# Side-chain swaps in a minibinder against a glycogen debranching enzyme domain protein

## The starting design and its site

The starting design is a 66-residue, three-helix minibinder that lies against a mostly helical surface of its target, a bacterial glycogen debranching enzyme C-terminal domain-containing protein.

Target sequence: MTLGLVQDLKTAAGILNACRELLVPGAIRSLADRTLERPLSVVYQGRLLNDPHHPYQGRYEGDEDTRRKPAYHNGTGWTWLFPSFCEAYVMVYPETGKAAAAAWLSSAMLLLNGGCVGHMPEIVDGDFPHAQRGCDAQAWGISEWIRVRVKLNEG

Starting binder sequence: SHRFKMNFDEAKKDFEEAKKLKSEPDKFAISHMHKYFKEALEFYPEDSEEYKEIKKLADEIDKYLN

Here is the predicted structure of the unmutated complex.
Amino acid sequence: MTLGLVQDLKTAAGILNACRELLVPGAIRSLADRTLERPLSVVYQGRLLNDPHHPYQGRYEGDEDTRRKPAYHNGTGWTWLFPSFCEAYVMVYPETGKAAAAAWLSSAMLLLNGGCVGHMPEIVDGDFPHAQRGCDAQAWGISEWIRVRVKLNEG
Amino acid sequence: SHRFKMNFDEAKKDFEEAKKLKSEPDKFAISHMHKYFKEALEFYPEDSEEYKEIKKLADEIDKYLN
């Protein structure tokens, strides 16, 4: 499914503001690493799995139901969102943003292909060193990189 | 490999274009490009041609930033 998230300037500016805290090399984190005033509980089969005032989980490892699924939604970086961030950047900065976005896309692709030789990871850990996970490349993730790269060249 | 060469050549071209910008977005983008290249080095043996090419460009970017 294509990401049509960046279709107007208001949406683009909102994406950039949200992503400043979420950006990691080649990906956008699913949650920022910070303390929340309002708790966010992660519960599995009646059992509290997290600190609700610090729900961030930046490493995609361990048990599927009690560790990896919570981390996927609450800390790991999603590589398929990175092109949308670059696209939003160009919409906000139309005169200077294309060269910047191109530099980000090409250098991030080199990084992500280095870890997943011949492929691209779906996610990376939100925490340094951002271990790459899911090297069976998702077709829709790769197509977003191609779509945005082509769009940058149009103009 | 072939894929590496294509990705590297594209990134080198994009760095040269980004250097032409004289605004804060160019410094922000180039500093991130530097970080990504340095992290990419971890995936290649130090005696590989890929490592040597990435390192050379990363050092050039570092000189530009400093």

All structures and effects on binding described here are computed, not measured.

Binder helix 1 runs along the target helix that carries Ala99, Ser106 and Leu110, and its Glu10 and Asp14 form salt bridges with target Arg149. On binder helix 2, Phe28, Ala29 and His32 gather around target Trp104, while Met33, Tyr36 and Phe37 cover target Ser107. Further along, binder Ala40 and Phe43 meet target Leu111. Binder helix 3 contributes Ile54, which touches target Leu110.

Each step makes one or more swaps in the incumbent, the best design so far, and is judged against it.

## Binder position 14 and the face of helix 2

With D14Y/A40R, predicted affinity falls sharply. In the incumbent, binder Asp14 lies against target Ala102 and Ala103, hydrogen-bonds to Ser106 and pairs with Arg149, while binder Ala40 rests on target Leu111. The variant cannot be placed reliably, so its contacts are unknown. Both swaps add bulk and either could crowd the interface.

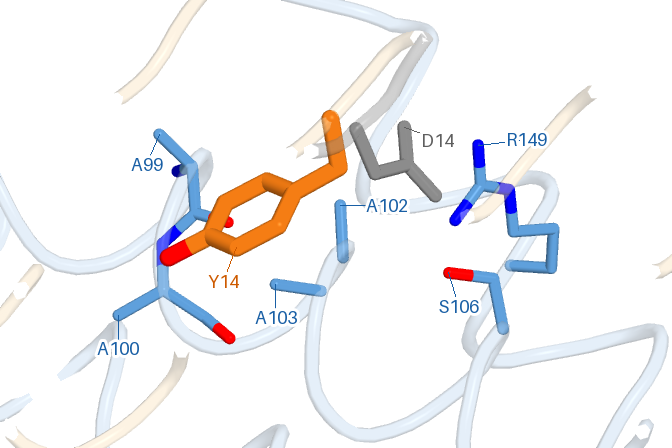
D14Y is laid onto the incumbent's pose near target Ala102, Ala103, Ser106 and Arg149, with the old side chain gray, the new one orange and target residues blue. Dashes in these pictures mark polar contacts in a single prediction; some don't hold up in repeat predictions, and the text doesn't count them.

A40Y alone makes the design far less likely to bind, by the model. An aromatic ring replaces the methyl group that meets target Leu111, and no dependable complex emerges. Helix 2 probably passes too close to the target here to admit a ring.

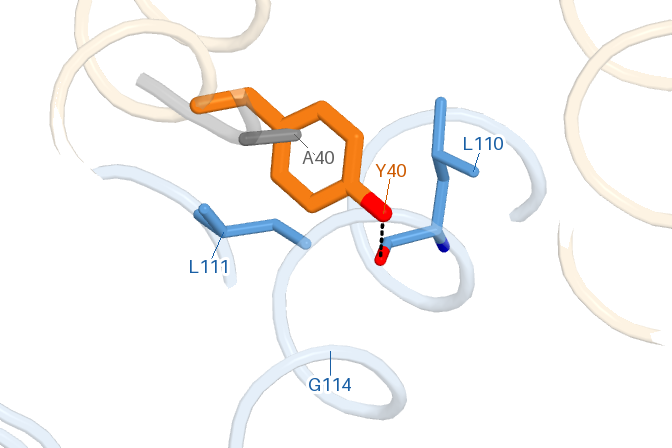
A40Y is shown with target Leu110, Leu111 and Gly114.

A40V is predicted to weaken binding greatly, and it too leaves the binder's placement uncertain. Valine is hydrophobic, like target Leu111, and only two carbons larger than alanine. The result suggests very little spare room, although valine's β-branch, which helices accommodate poorly, may also count.

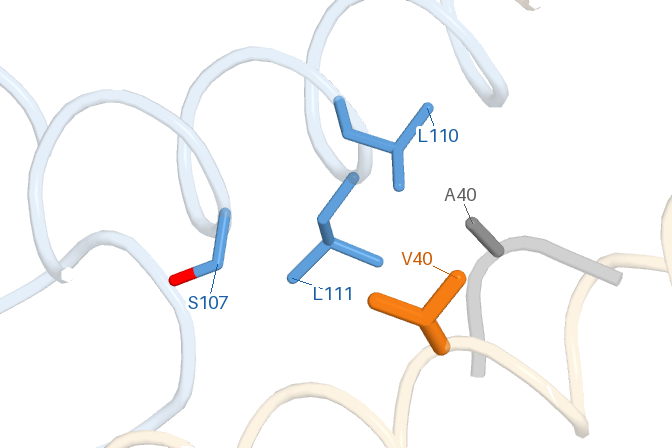
A40V is shown beside target Ser107, Leu110 and Leu111.

S23T/F43M is predicted to be harmful. In the incumbent, binder Ser23 sits in a loop and grazes target Thr96, while binder Phe43 covers target Leu111, Gly114 and Gly115. Glycines expose backbone that may suit a flat ring better than a flexible methionine. The variant yields no trustworthy structure, however, and neither swap can be singled out.

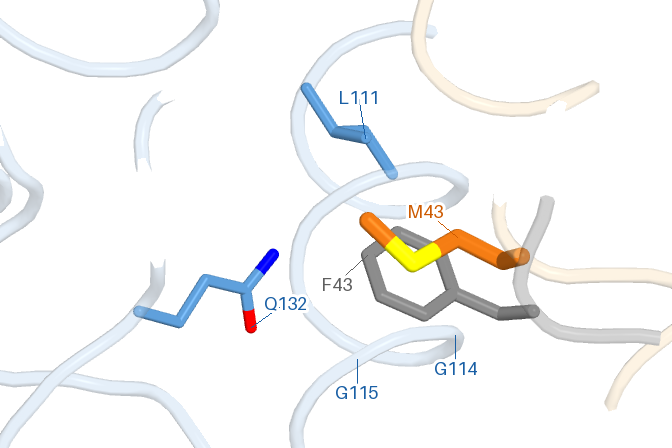
F43M is shown with target Leu111, Gly114, Gly115 and Gln132.

Predicted affinity drops steeply with A29L. Binder Ala29 nestles against target Ala100 and Trp104, and its backbone hydrogen-bonds to that tryptophan. The leucine variant has no well-defined bound arrangement, plausibly because the larger side chain disturbs this close fit. The starting design remains the incumbent.

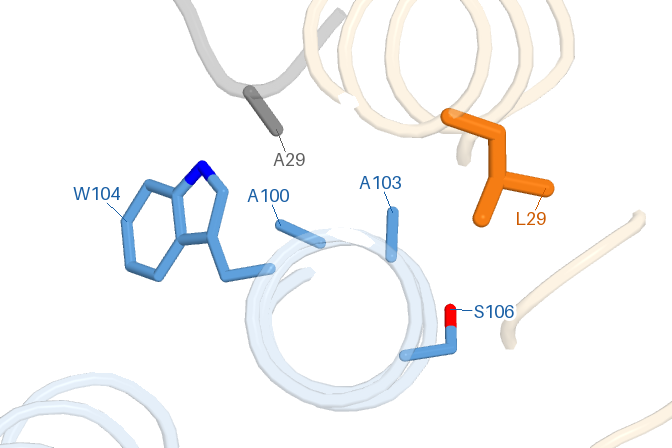
A29L is laid onto the incumbent's pose beside target Ala100, Ala103 and Trp104.

E39D is predicted to strengthen binding greatly. Binder Glu39 lies against Pro25 in a target loop, whereas aspartate only brushes target Pro25 and Leu111. The swap keeps the charge and removes one methylene, so it may hold the carboxylate clear of a nonpolar patch where shedding water is costly. The contacts alone do not explain so large a gain. E39D is carried forward.

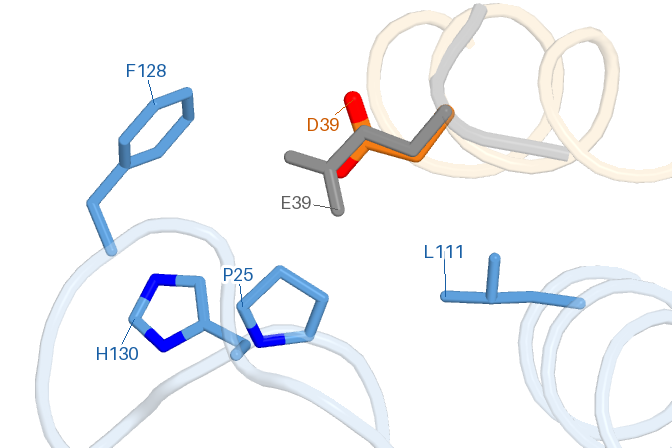
E39D is shown with target Pro25, Leu111, Phe128 and His130.

## The ends of helix 2 and the helix 3 contact

F28Y/F43E leaves the design much less likely to bind, by the model. In the new incumbent, binder Phe28 leans on target Arg20 and Trp104, which tyrosine only skims. Glutamate at binder position 43 keeps the contact with target Gly114 but loses Leu111 and Gly115, and its charge probably suits that patch poorly. Helix 1 also loosens: binder Arg3 leaves target Gly118, binder Asn7 loses its hydrogen bond to target Asn113, and binder Glu10 no longer nestles against target Arg149. Either swap could be responsible.

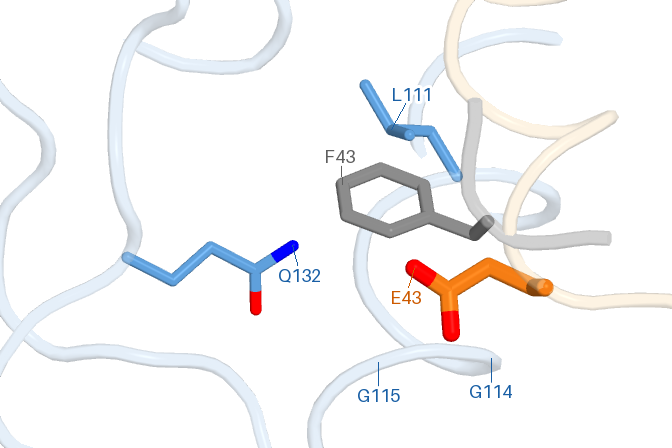
F43E is shown against target Leu111, Gly114, Gly115 and Gln132.

With D26T/I54L, predicted affinity rises. Binder Asp26, near the start of helix 2, makes only glancing contact with target Tyr89, Thr96 and Ala100, whereas threonine settles against target Ala99 and Ala100. An uncharged side chain with a methyl group plausibly suits these alanines better. Binder Leu54 touches target Leu110, as isoleucine does. Elsewhere, binder Ala18 gains contact with target Ala99, and binder Pro25 loses a backbone hydrogen bond to target Tyr89. Neither swap is tested alone, so the gain belongs to the pair, and both join E39D in the incumbent.

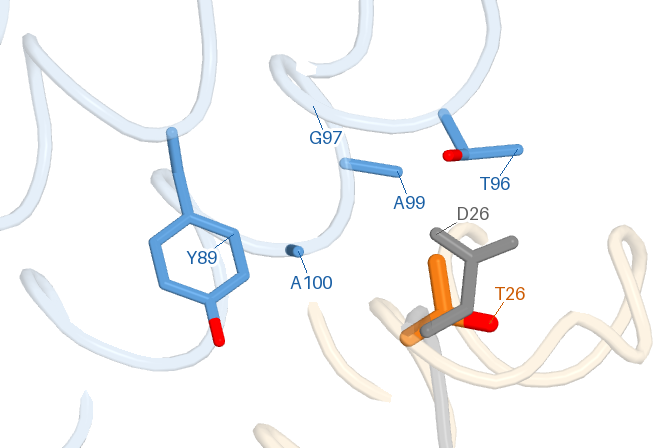
D26T is shown with target Tyr89, Thr96, Ala99 and Ala100.

## Around target Arg149 and Trp104

D14A is predicted to be harmless, leaving binding about the same. Alanine keeps the contact with target Ala102 but gives up Ala103, the hydrogen bond to Ser106 and the salt bridge with Arg149. These polar bonds apparently bring little net benefit, perhaps because they only repay the cost of taking a carboxylate out of water. The incumbent keeps Asp14.

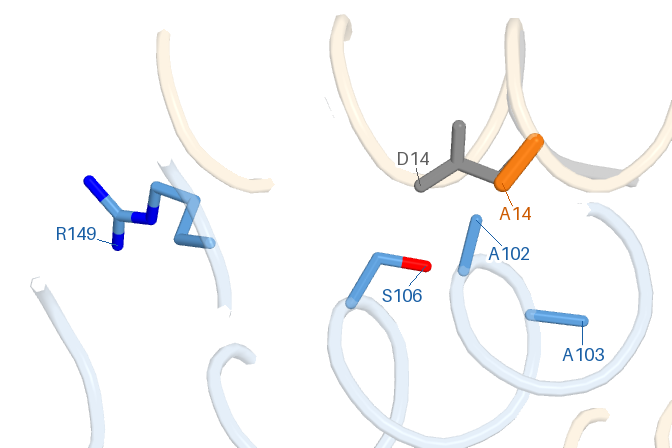
D14A is shown with target Ala102, Ala103, Ser106 and Arg149.

D14Q causes a large fall in predicted affinity. The binder has no reliable placement, so no new contacts can be read. Since alanine sheds the same charge without penalty, glutamine's extra length near target Ala102 and Ala103 is a likelier cause than the missing salt bridge.

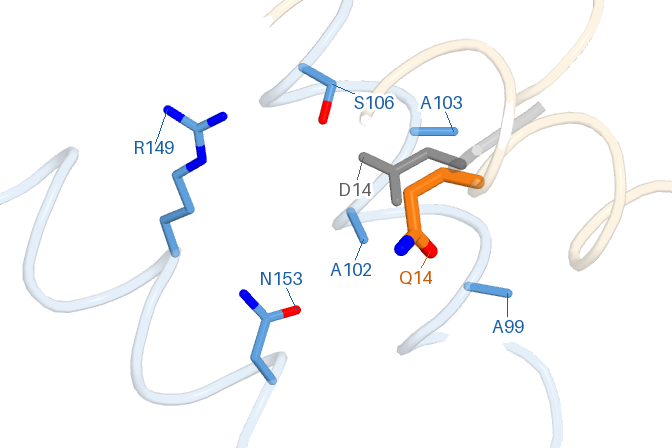
D14Q is shown near target Ala102, Ala103, Ser106, Arg149 and Asn153.

A29L, now made in the incumbent carrying D26T/E39D/I54L, is again predicted to be very harmful. This time the complex is interpretable: leucine retains target Ala100 and Trp104 and also reaches Tyr89, while binder Ser23 loses target Thr96. The contacts do not readily explain the size of the loss. Leucine may fit only with strain, so touching more of the target need not help.

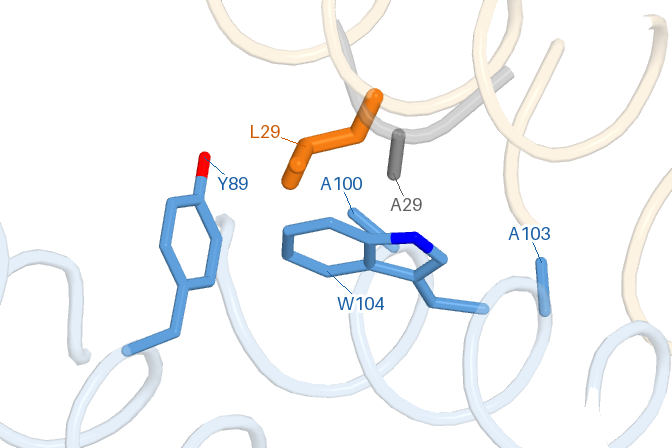
A29L is shown among target Tyr89, Ala100, Ala103 and Trp104.

Predicted affinity holds roughly steady with E10N. Binder Glu10 forms a salt bridge with target Arg149, and asparagine stays in contact without the charge pairing. That bridge seems dispensable, at least while binder Asp14 is available to the same arginine. The swap is not retained.

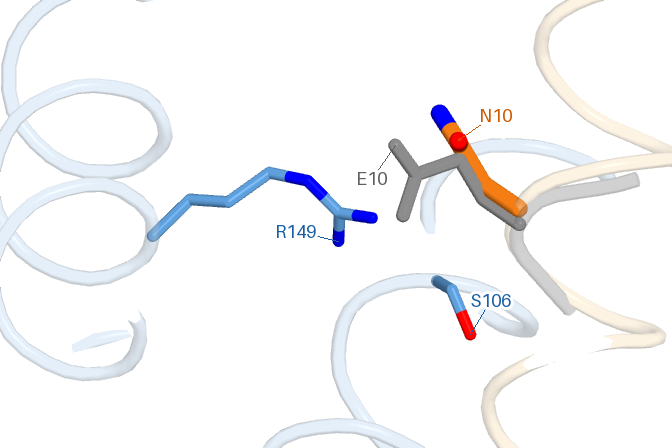
E10N is shown beside target Ser106 and Arg149.

A29E/A40L is predicted to weaken binding severely. It enlarges two binder alanines, one facing target Ala100 and Trp104 and the other facing target Leu111, and no credible complex results. The effects cannot be separated, but crowding would agree with the earlier single swaps at both positions.

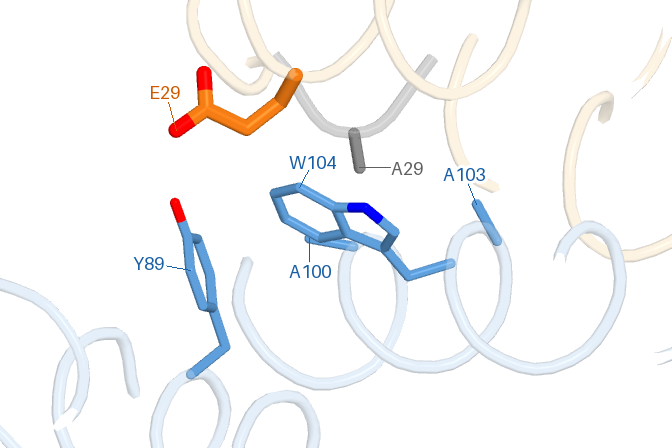
A29E is laid onto the incumbent's pose near target Tyr89, Ala100, Ala103 and Trp104.

The D14I variant is far less likely to bind, by the model, and its position on the target is unresolved. Isoleucine cannot replace aspartate's bonds to target Ser106 and Arg149, but neither can the tolerated alanine. Its branched bulk is therefore the more plausible problem.

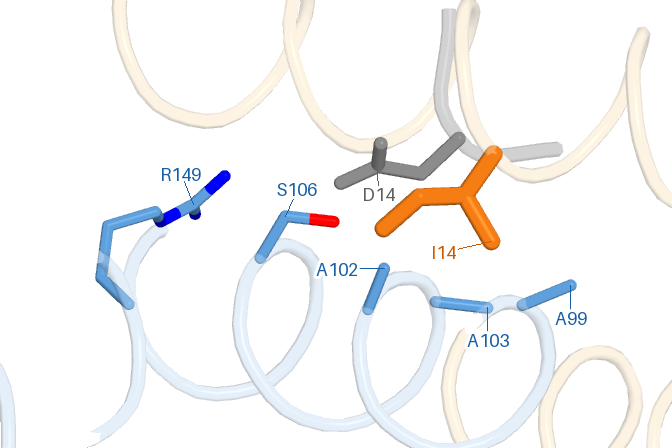
D14I is laid onto the incumbent's pose beside target Ala102, Ala103, Ser106 and Arg149.

## Along the central target helix and its flanking residues

D14L/F43H lowers predicted affinity by a wide margin, and the variant's contacts cannot be assigned. Leucine may crowd target Ala102 and Ala103, as inferred for other large residues at binder position 14. Histidine puts a smaller, more polar ring where binder Phe43 covers target Gly114 and Gly115. The share of each swap is unknown.

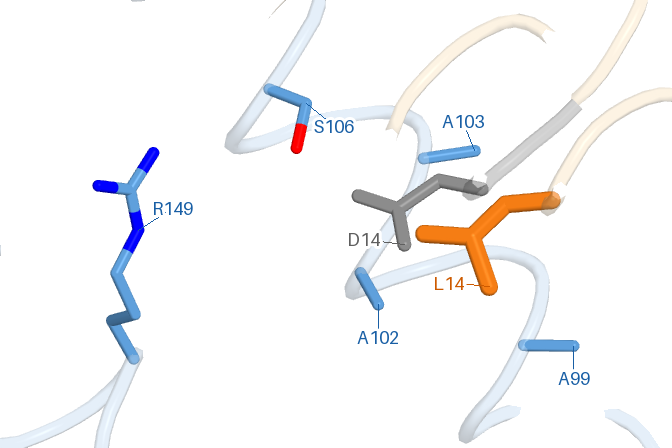
D14L is shown with target Ala99, Ala102, Ala103, Ser106 and Arg149.

R3S/M33Y is predicted to be strongly harmful. Binder Arg3 reaches target Gly118, whereas serine only grazes target Asn113. Binder Met33 lies over target Ala103 and Ser107, and tyrosine keeps both while adding Trp104. Elsewhere, binder Phe4 gains contact with target Leu110 as binder Leu54 loses it, and binder Pro25 regains its backbone hydrogen bond to target Tyr89. These scattered changes suggest that the binder shifts, but they do not reveal which swap causes the loss.

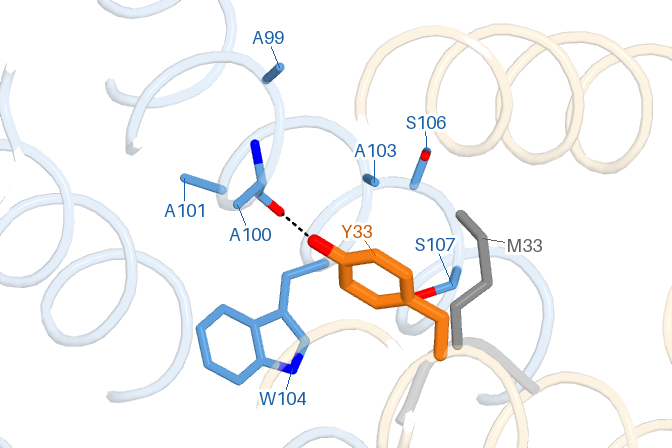
M33Y is shown with target Ala103, Trp104, Ser106 and Ser107.

A29M/Y44T makes binding much less likely, by the model. In the incumbent, binder Ala29 sits against target Ala100 and Trp104, while binder Tyr44, in a loop, only just reaches target Gly114. No dependable structure is obtained for the variant. Crowding by methionine would match the leucine results, though a contribution from Y44T cannot be excluded.

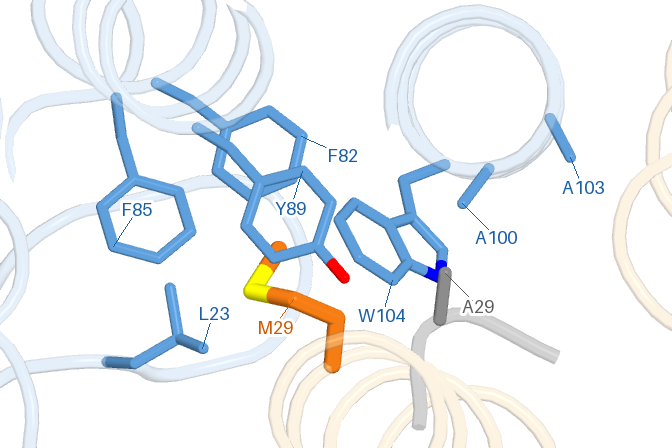
A29M is shown among target Phe82, Phe85, Tyr89, Ala100 and Trp104.

## The whole interface

The best design in the series carries D26T/E39D/I54L, and its predicted affinity is far above that of the start. Its interface is modelled with confidence.

Final binder sequence: SHRFKMNFDEAKKDFEEAKKLKSEPTKFAISHMHKYFKDALEFYPEDSEEYKELKKLADEIDKYLN

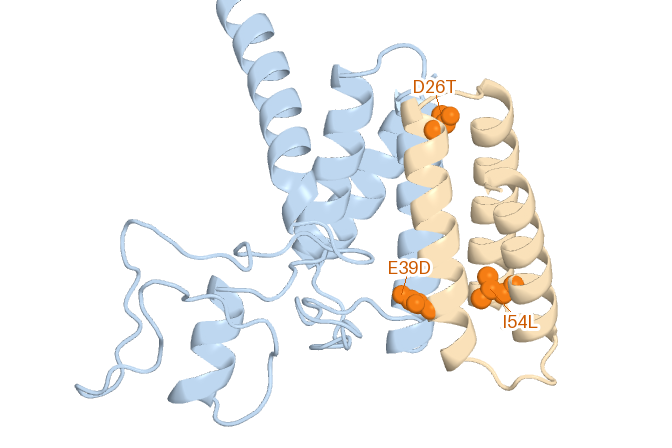
The whole final complex is shown with the target pale blue, the binder pale orange and the side chains changed by D26T/E39D/I54L as orange spheres.

The predictions favor a close, largely nonpolar fit along the target from Ala99 to Gly115. Binder Phe28, His32 and Tyr36 surround target Trp104, with Tyr36 also hydrogen-bonding to it. Binder Met33 and Phe37 cover target Ser107, binder Phe8, Phe37 and Leu54 meet target Leu110, and binder Phe43 lies over the two target glycines. Keeping Phe28, Met33 and Phe43 is prudent, although each is replaced only alongside another swap.

Size appears to be the clearest constraint. The model favors alanine at binder positions 29 and 40, and aspartate or alanine at 14. Larger side chains are best avoided at all three, since every variant carrying one is predicted to bind much more weakly. By contrast, either salt bridge to target Arg149 can be removed singly at little computed cost.

At the edges of the interface, the predictions favor aspartate over glutamate at binder position 39 and, as a pair, threonine at 26 with leucine at 54.